# Designing a minibinder for a Weeksellaceae thioredoxin

A tryptophan sits just ahead of the paired cysteines of this target, a thiol-disulfide isomerase/thioredoxin from Weeksellaceae. All structures and binding effects described here are computed, not measured.

Target: MKKIILGVAVLVFAISCKKENKTIDATPELVENTAPEIENSTESNNLPEFSTEKMADYLADKKNDTLYVTNFFATWCGPCMQEIPHFIAKKKELKDQPVKFTFVSIDEKKDWGTKVVDFAAKNDLAKNIVLLDGQNLDEAFFKNNFQTWDGSGIPFTIIKKGNKREEIFGFTSEETLNQRINILQK

Starting binder, 93 residues: QTEEEKLAEKLEAMAEKYQEEAEELQKELEAKGLSPEELAKAMIEALKERMRKEVKENGLTAEELKAFHENMGEVGGLQPVPYKEVRELEKEQ

That tryptophan is the target's Trp76, and the binder's helices 3 and 4 begin packed around it. The loop between them runs past the target's Ile154, while helix 2 rests on the target's Phe169. Each step makes two changes to the baseline, the best design so far, so neither can be judged alone.

## The binder's loop and adjoining helices

Step 1. What do E12Q and L78R do to the interaction with the target?

Result: Nothing notable; the interaction is predicted to hold, and the baseline stays. In the binder's loop, Leu78 packs against the target's Gln82 and Phe171. Arginine keeps only Phe171 as the pose shifts, perhaps using its long hydrocarbon stem. Position 12, in helix 1, has no lasting contact either way.

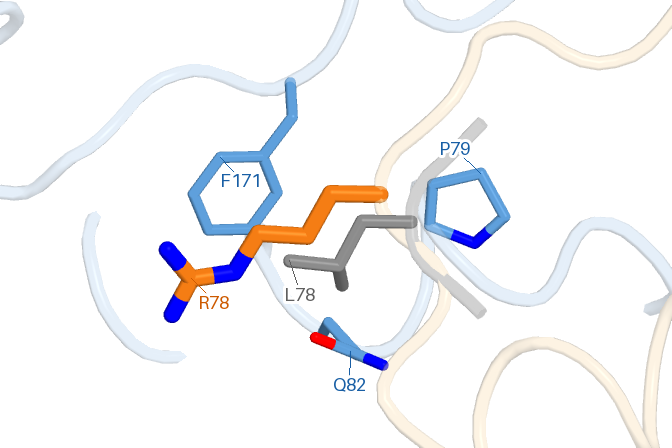
L78R beside the target's Pro79, Gln82 and Phe171, with the old side chain gray, the new one orange and target residues blue. Here and below, any dashes link polar atoms that lie close in one sampled model; the text goes by what most predictions agree on, which may be fewer bonds.

Step 2. Do K66D and E74H leave binding unchanged?

Result: No, predicted binding falls sharply, and both are discarded. Lys66 in binder helix 3 lies against the target's Trp76 and forms salt bridges with its Glu108 and Asp111. Aspartate keeps none of this, plausibly because it is short and repelled by those acids. Further along the helix, the new His74 only grazes Trp76.

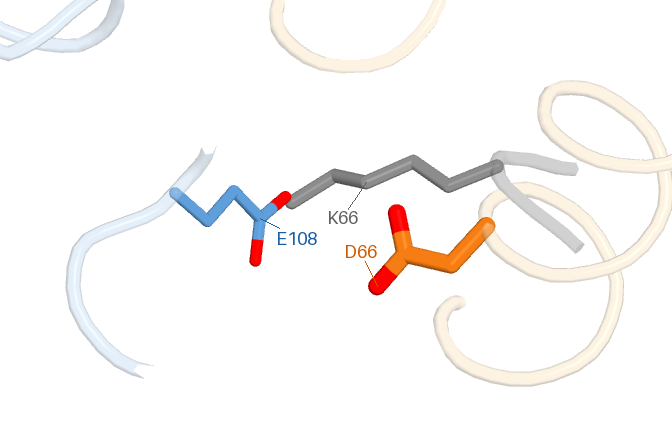
K66D and the target's Glu108, with the old binder overlaid on the new pose.

Step 3. Following P80S and P82N, how does the binder compare with the baseline?

Result: It is predicted to bind far worse, so the baseline stands. Ser80 still meets the target's Phe169, and Asn82, like the proline before it, merely brushes the target's Ser152. But the pose shifts, and the binder's Ala40 and Ile44 leave Phe169. Proline restricts the backbone, so these residues may hold the binder's loop in shape.

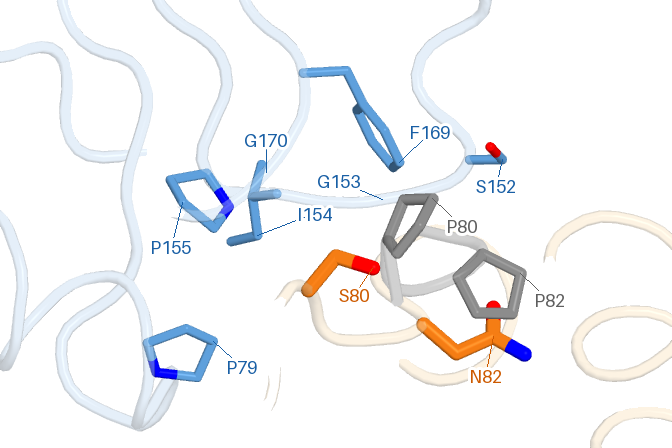
P80S and P82N near the target's Pro79, Ser152 to Pro155, Phe169 and Gly170.

Step 4. What is the impact of R87I and E90P on binding strength?

Result: Predicted strength drops steeply, and the pair is rejected. In binder helix 4, Arg87 lightly touches the target's Ile106, Glu108, Gly134 and Gln135, while Glu90 lies against Glu108 despite their like charges. The variant cannot be placed reliably, so its contacts are unknown. Proline may disrupt the helix, and isoleucine lacks arginine's reach and charge.

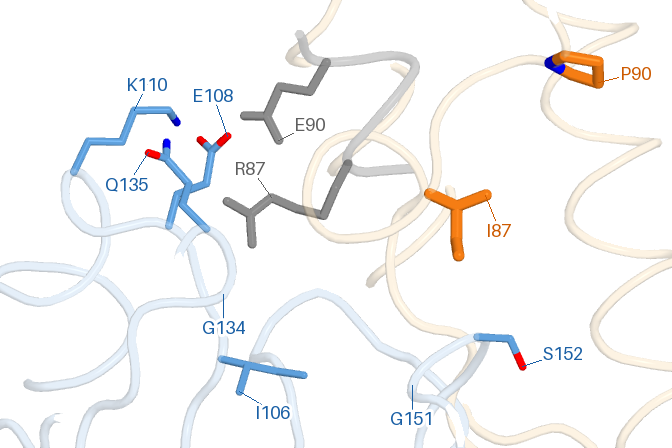
R87I and E90P overlaid on the earlier pose, near the target's Ile106, Glu108, Lys110, Gly134, Gln135 and Ser152.

## The target's Ser152 loop and N-terminal stretch

Step 5. A basic question: what do I44N and H69Y do to affinity?

Result: They raise predicted affinity, and this design becomes the baseline. Ile44 in binder helix 2 simply packs against the target's Phe169. Asparagine retains that contact and hydrogen-bonds to the target's Ser152, including its backbone, which suggests that an amide suits this partly polar spot. In helix 3, Tyr69 preserves histidine's packing on the target's Trp76 and backbone bond to Gly78. The pose also shifts, and either change could contribute.

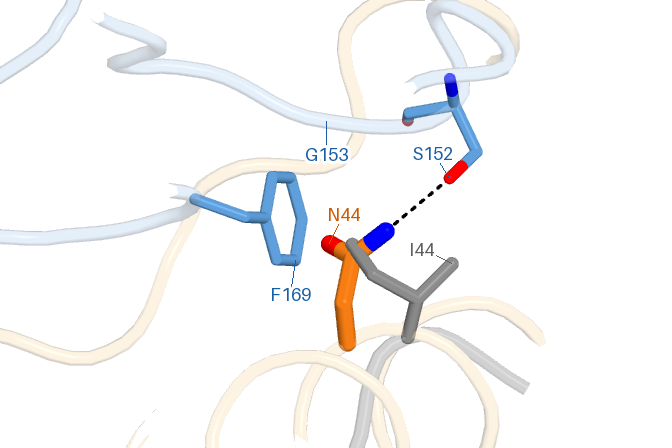
I44N with the target's Ser152, Gly153 and Phe169.

Step 6. What do E12L and V75Y do to the interaction?

Result: The modelled interaction is much the same, and neither is kept. Binder position 12 only skims the target's hydrophobic N-terminal stretch, at Leu6 and Val8 before and at Val8 and Leu11 after. Position 75 in helix 3 has no steady partner in either form, so the added hydrophobic surface apparently goes unused.

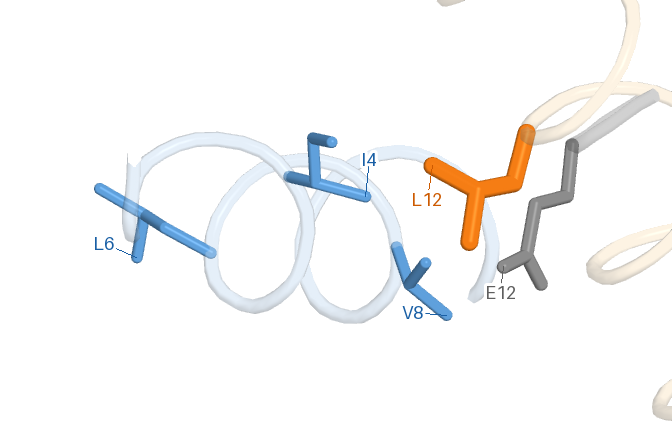
E12L beside the target's Ile4, Leu6 and Val8.

Step 7. Do A8G and F68Y leave binding unchanged?

Result: No, predicted binding goes down, and the baseline stays. Ala8 in binder helix 1 packs against the target's Val12, whereas glycine just brushes Val8. Position 68 in helix 3 makes no stable target contact with either ring. The cost may lie within the binder, since glycine tends to weaken helices and a new hydroxyl can disturb internal packing.

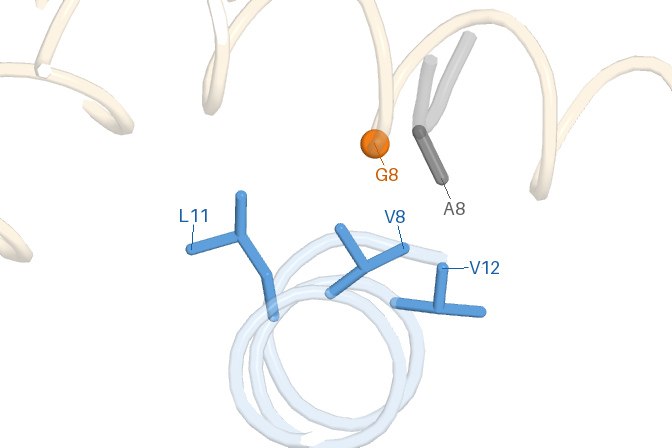
A8G near the target's Val8, Leu11 and Val12.

## The target's Trp76 and Phe169 faces

Step 8. After K66W and V86W, how does the binder compare with the baseline?

Result: It is expected to bind much worse, and both are dropped. Lys66 in binder helix 3 and Val86 in helix 4 both pack against the target's Trp76. No trustworthy pose emerges for the variant, so any explanation is tentative. The bulky rings may crowd Trp76, and tryptophan cannot replace lysine's salt bridge to the target's Asp111.

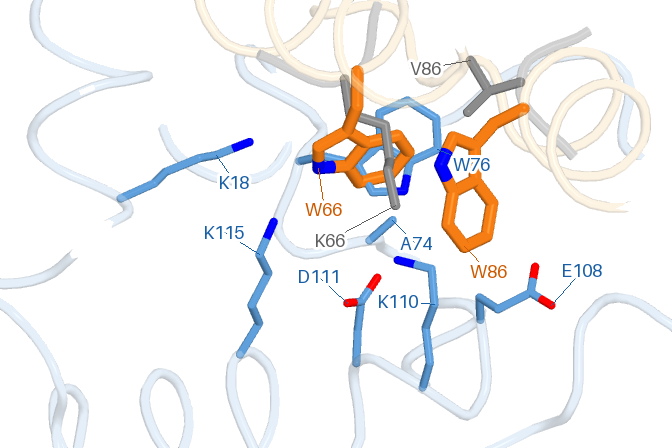
K66W and V86W overlaid on the earlier pose, around the target's Trp76, Glu108, Lys110 and Asp111.

Step 9. How do E63D and E70L affect binding strength?

Result: Computed strength increases, and both join the baseline. In binder helix 3, Asp63 keeps glutamate's salt bridge to the target's Lys110. Leu70 likewise keeps the packing and backbone hydrogen bond to the target's Trp76, but offers the ring a nonpolar neighbour in place of an acid. That is a plausible benefit, though the pose also shifts, bringing the binder's Glu37 against the target's Thr148 and its Pro80 against Gly170.

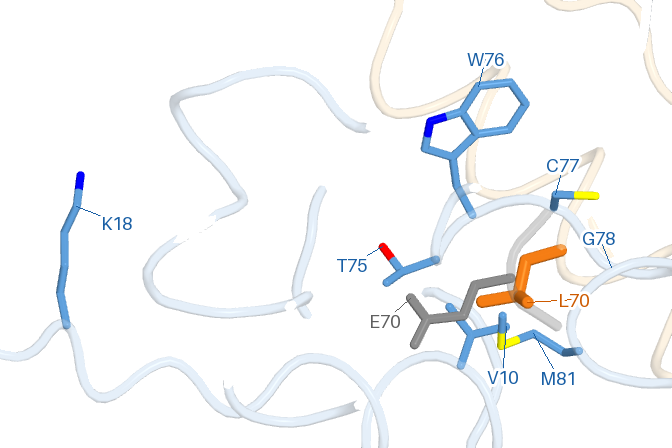
E70L beside the target's Thr75, Trp76, Cys77, Gly78 and Met81.

Step 10. What do A40V and L78V do to affinity?

Result: They reduce predicted affinity and are set aside. Val40 in binder helix 2 meets the target's Phe169, as alanine does. In the loop, Val78 keeps the target's Phe171 but trades Gln82 for Ile4. The pose shifts, costing the binder's Asn44 its bond to the backbone of the target's Ser152. Arginine also loses Gln82 in step 1 without evident harm, so valine's branched shape at either position may matter more.

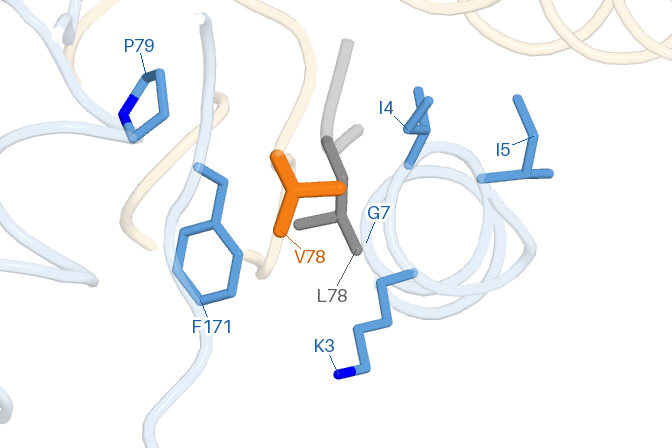
L78V near the target's Ile4, Pro79 and Phe171, with the old binder overlaid on the new pose.

Step 11. What do E37N and K66V do to the interaction?

Result: They loosen the modelled interaction greatly, and the baseline stands. Position 37 in binder helix 2 gives up the target's Thr148 for hydrogen bonds to the backbone of Glu167 and Phe169. Val66 still touches the target's Trp76 but cannot pair with Asp111, and the binder's Asp63 loses the target's Lys110. As with aspartate and tryptophan at 66, removing lysine may unsettle this charged patch.

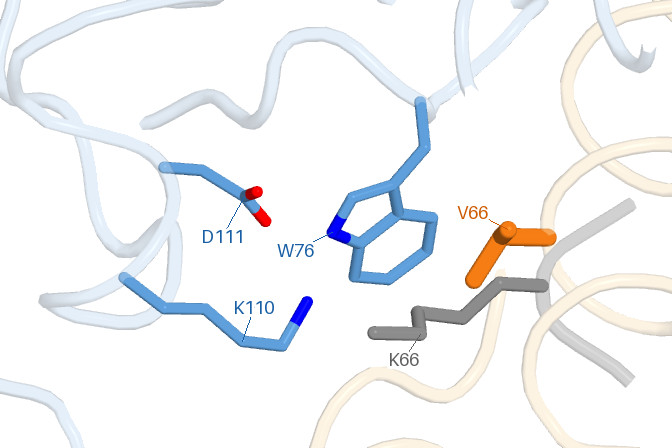
K66V with the target's Trp76, Lys110 and Asp111.

Step 12. Do P80G and Y83I leave binding unchanged?

Result: No, predicted binding falls a long way, and neither is kept. Pro80 in the binder's loop packs against the target's Phe169 and Gly170; glycine loses both, and the binder's Leu78 also comes away as the pose shifts. At the start of helix 4, Ile83 keeps tyrosine's packing with the target's Trp76, Ile106, Gly153 and Ile154, but not its hydrogen bonds to the Ile106 and Ser152 backbones. A more flexible loop and the missing bonds are both possible causes.

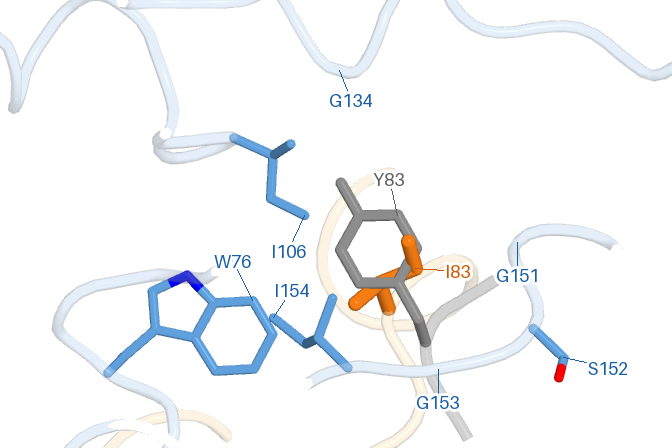
Y83I among the target's Trp76, Ile106, Gly134 and Gly151 to Ile154.

## The binder's helix 4 and the interface rim

Step 13. With L7I and K91H, how does the binder compare with the baseline?

Result: It is predicted to bind comparably, so the baseline remains. Position 7 in binder helix 1 has no steady contact before or after. In helix 4, Lys91 grazes the target's Gln135, while histidine hydrogen-bonds to Glu108. The binder's Arg87 meanwhile loses its bond to the backbone of the target's Leu137, which may offset that gain.

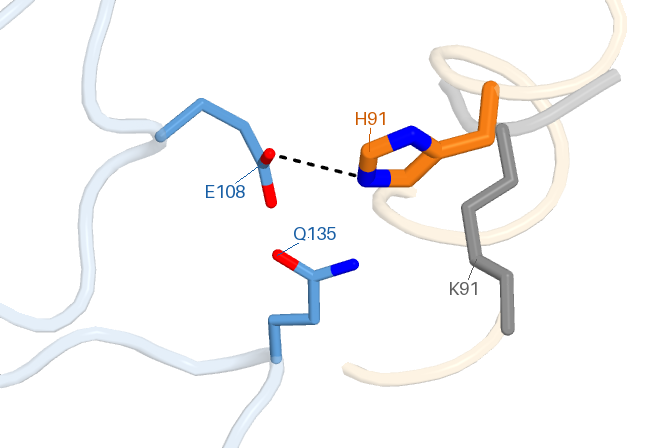
K91H with the target's Glu108 and Gln135.

Step 14. What is the impact of A8L and Y83L on binding strength?

Result: Predicted strength is essentially unaffected, and neither is adopted. Binder position 8 loses a faint contact with the target's Ile5. Leu83 fills tyrosine's place among the target's Trp76, Ile106, Gly153 and Ile154, giving up the bond to Ile106 but, unlike isoleucine, keeping the backbone bond to Ser152. Tyrosine's hydroxyl therefore looks dispensable. The binder's Lys66 also loses its salt bridge to the target's Asp111, so that pairing alone probably does not explain the earlier results at 66.

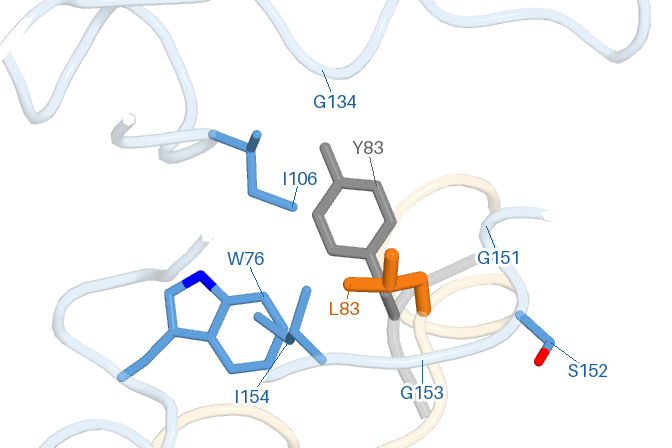
Y83L among the target's Trp76, Ile106, Gly134 and Gly151 to Ile154.

Step 15. What do N71V and V86A do to affinity?

Result: They cut predicted affinity heavily and are discarded. The binder takes a different pose, in which Ala86 lacks valine's contact with the target's Trp76. Position 71 in helix 3, previously without a steady partner, now packs against the target's Val8 and Leu11. Alanine may be too small at 86, as tryptophan may be too large, or Val71 may draw the binder out of place.

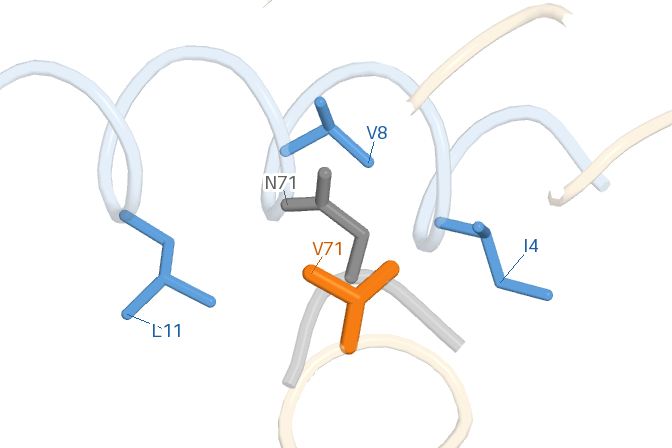
N71V near the target's Ile4, Val8 and Leu11, with the old binder overlaid on the new pose.

Step 16. What do E74Y and Q79R do to the interaction?

Result: They loosen the predicted interaction, and the baseline stays. Tyr74 in binder helix 3 packs against the target's Gln82, which glutamate only brushes. In the loop, Arg79 skims the target's Pro79 just as glutamine does. The pose shifts and the binder's Glu37 leaves the target's Thr148, but the contacts offer no clear explanation.

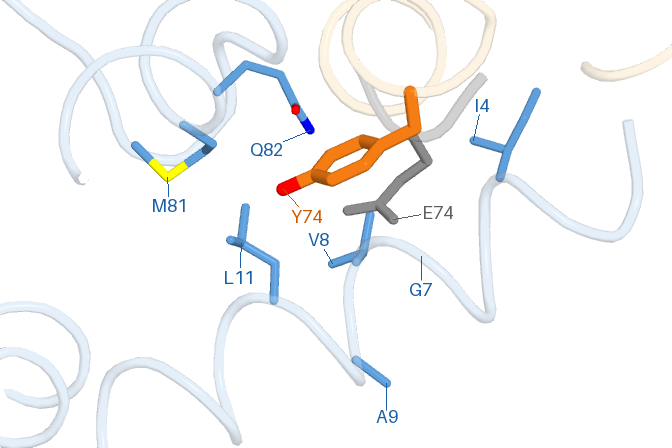
E74Y near the target's Met81, Gln82 and N-terminal residues including Val8 and Leu11.

## What the target wants from a binder

The best design comes from step 9 and carries I44N, E63D, H69Y and E70L. It has a confidently modelled interface and is predicted to bind far better than the starting design.

Final binder: QTEEEKLAEKLEAMAEKYQEEAEELQKELEAKGLSPEELAKAMNEALKERMRKEVKENGLTADELKAFYLNMGEVGGLQPVPYKEVRELEKEQ

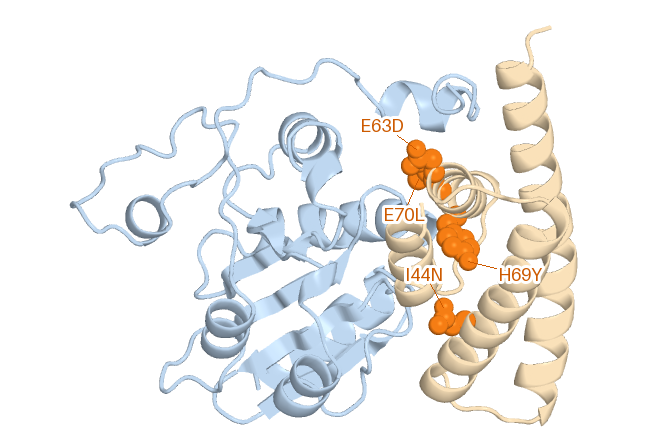
The whole final complex, with the target pale blue, the binder pale orange and side chains that differ from the start as orange spheres.

The predictions favor surrounding the target's Trp76 with the binder's Lys66, an aromatic ring at 69, leucine at 70 and a medium-sized valine at 86. Position 83 suits tyrosine or leucine, packed between the target's Trp76, Ile106 and Ile154. Nearby, an acid at binder position 63 complements the target's Lys110, and Lys66 complements its Asp111.

On the target's Phe169 side, they favor the binder's small Ala40, an Asn44 that can hydrogen-bond to the target's Ser152, and a loop that retains Pro80. That arrangement keeps the binder's Val81 and Tyr83 backbone-bonded to the target's Ile154 and Ser152.

Although every change is tested in a pair, the predictions argue against replacing the binder's Lys66 or Pro80, making position 86 much larger or smaller, and putting proline or glycine into its helices. Extra contacts at the rim or with the target's N-terminal stretch bring no predicted gain.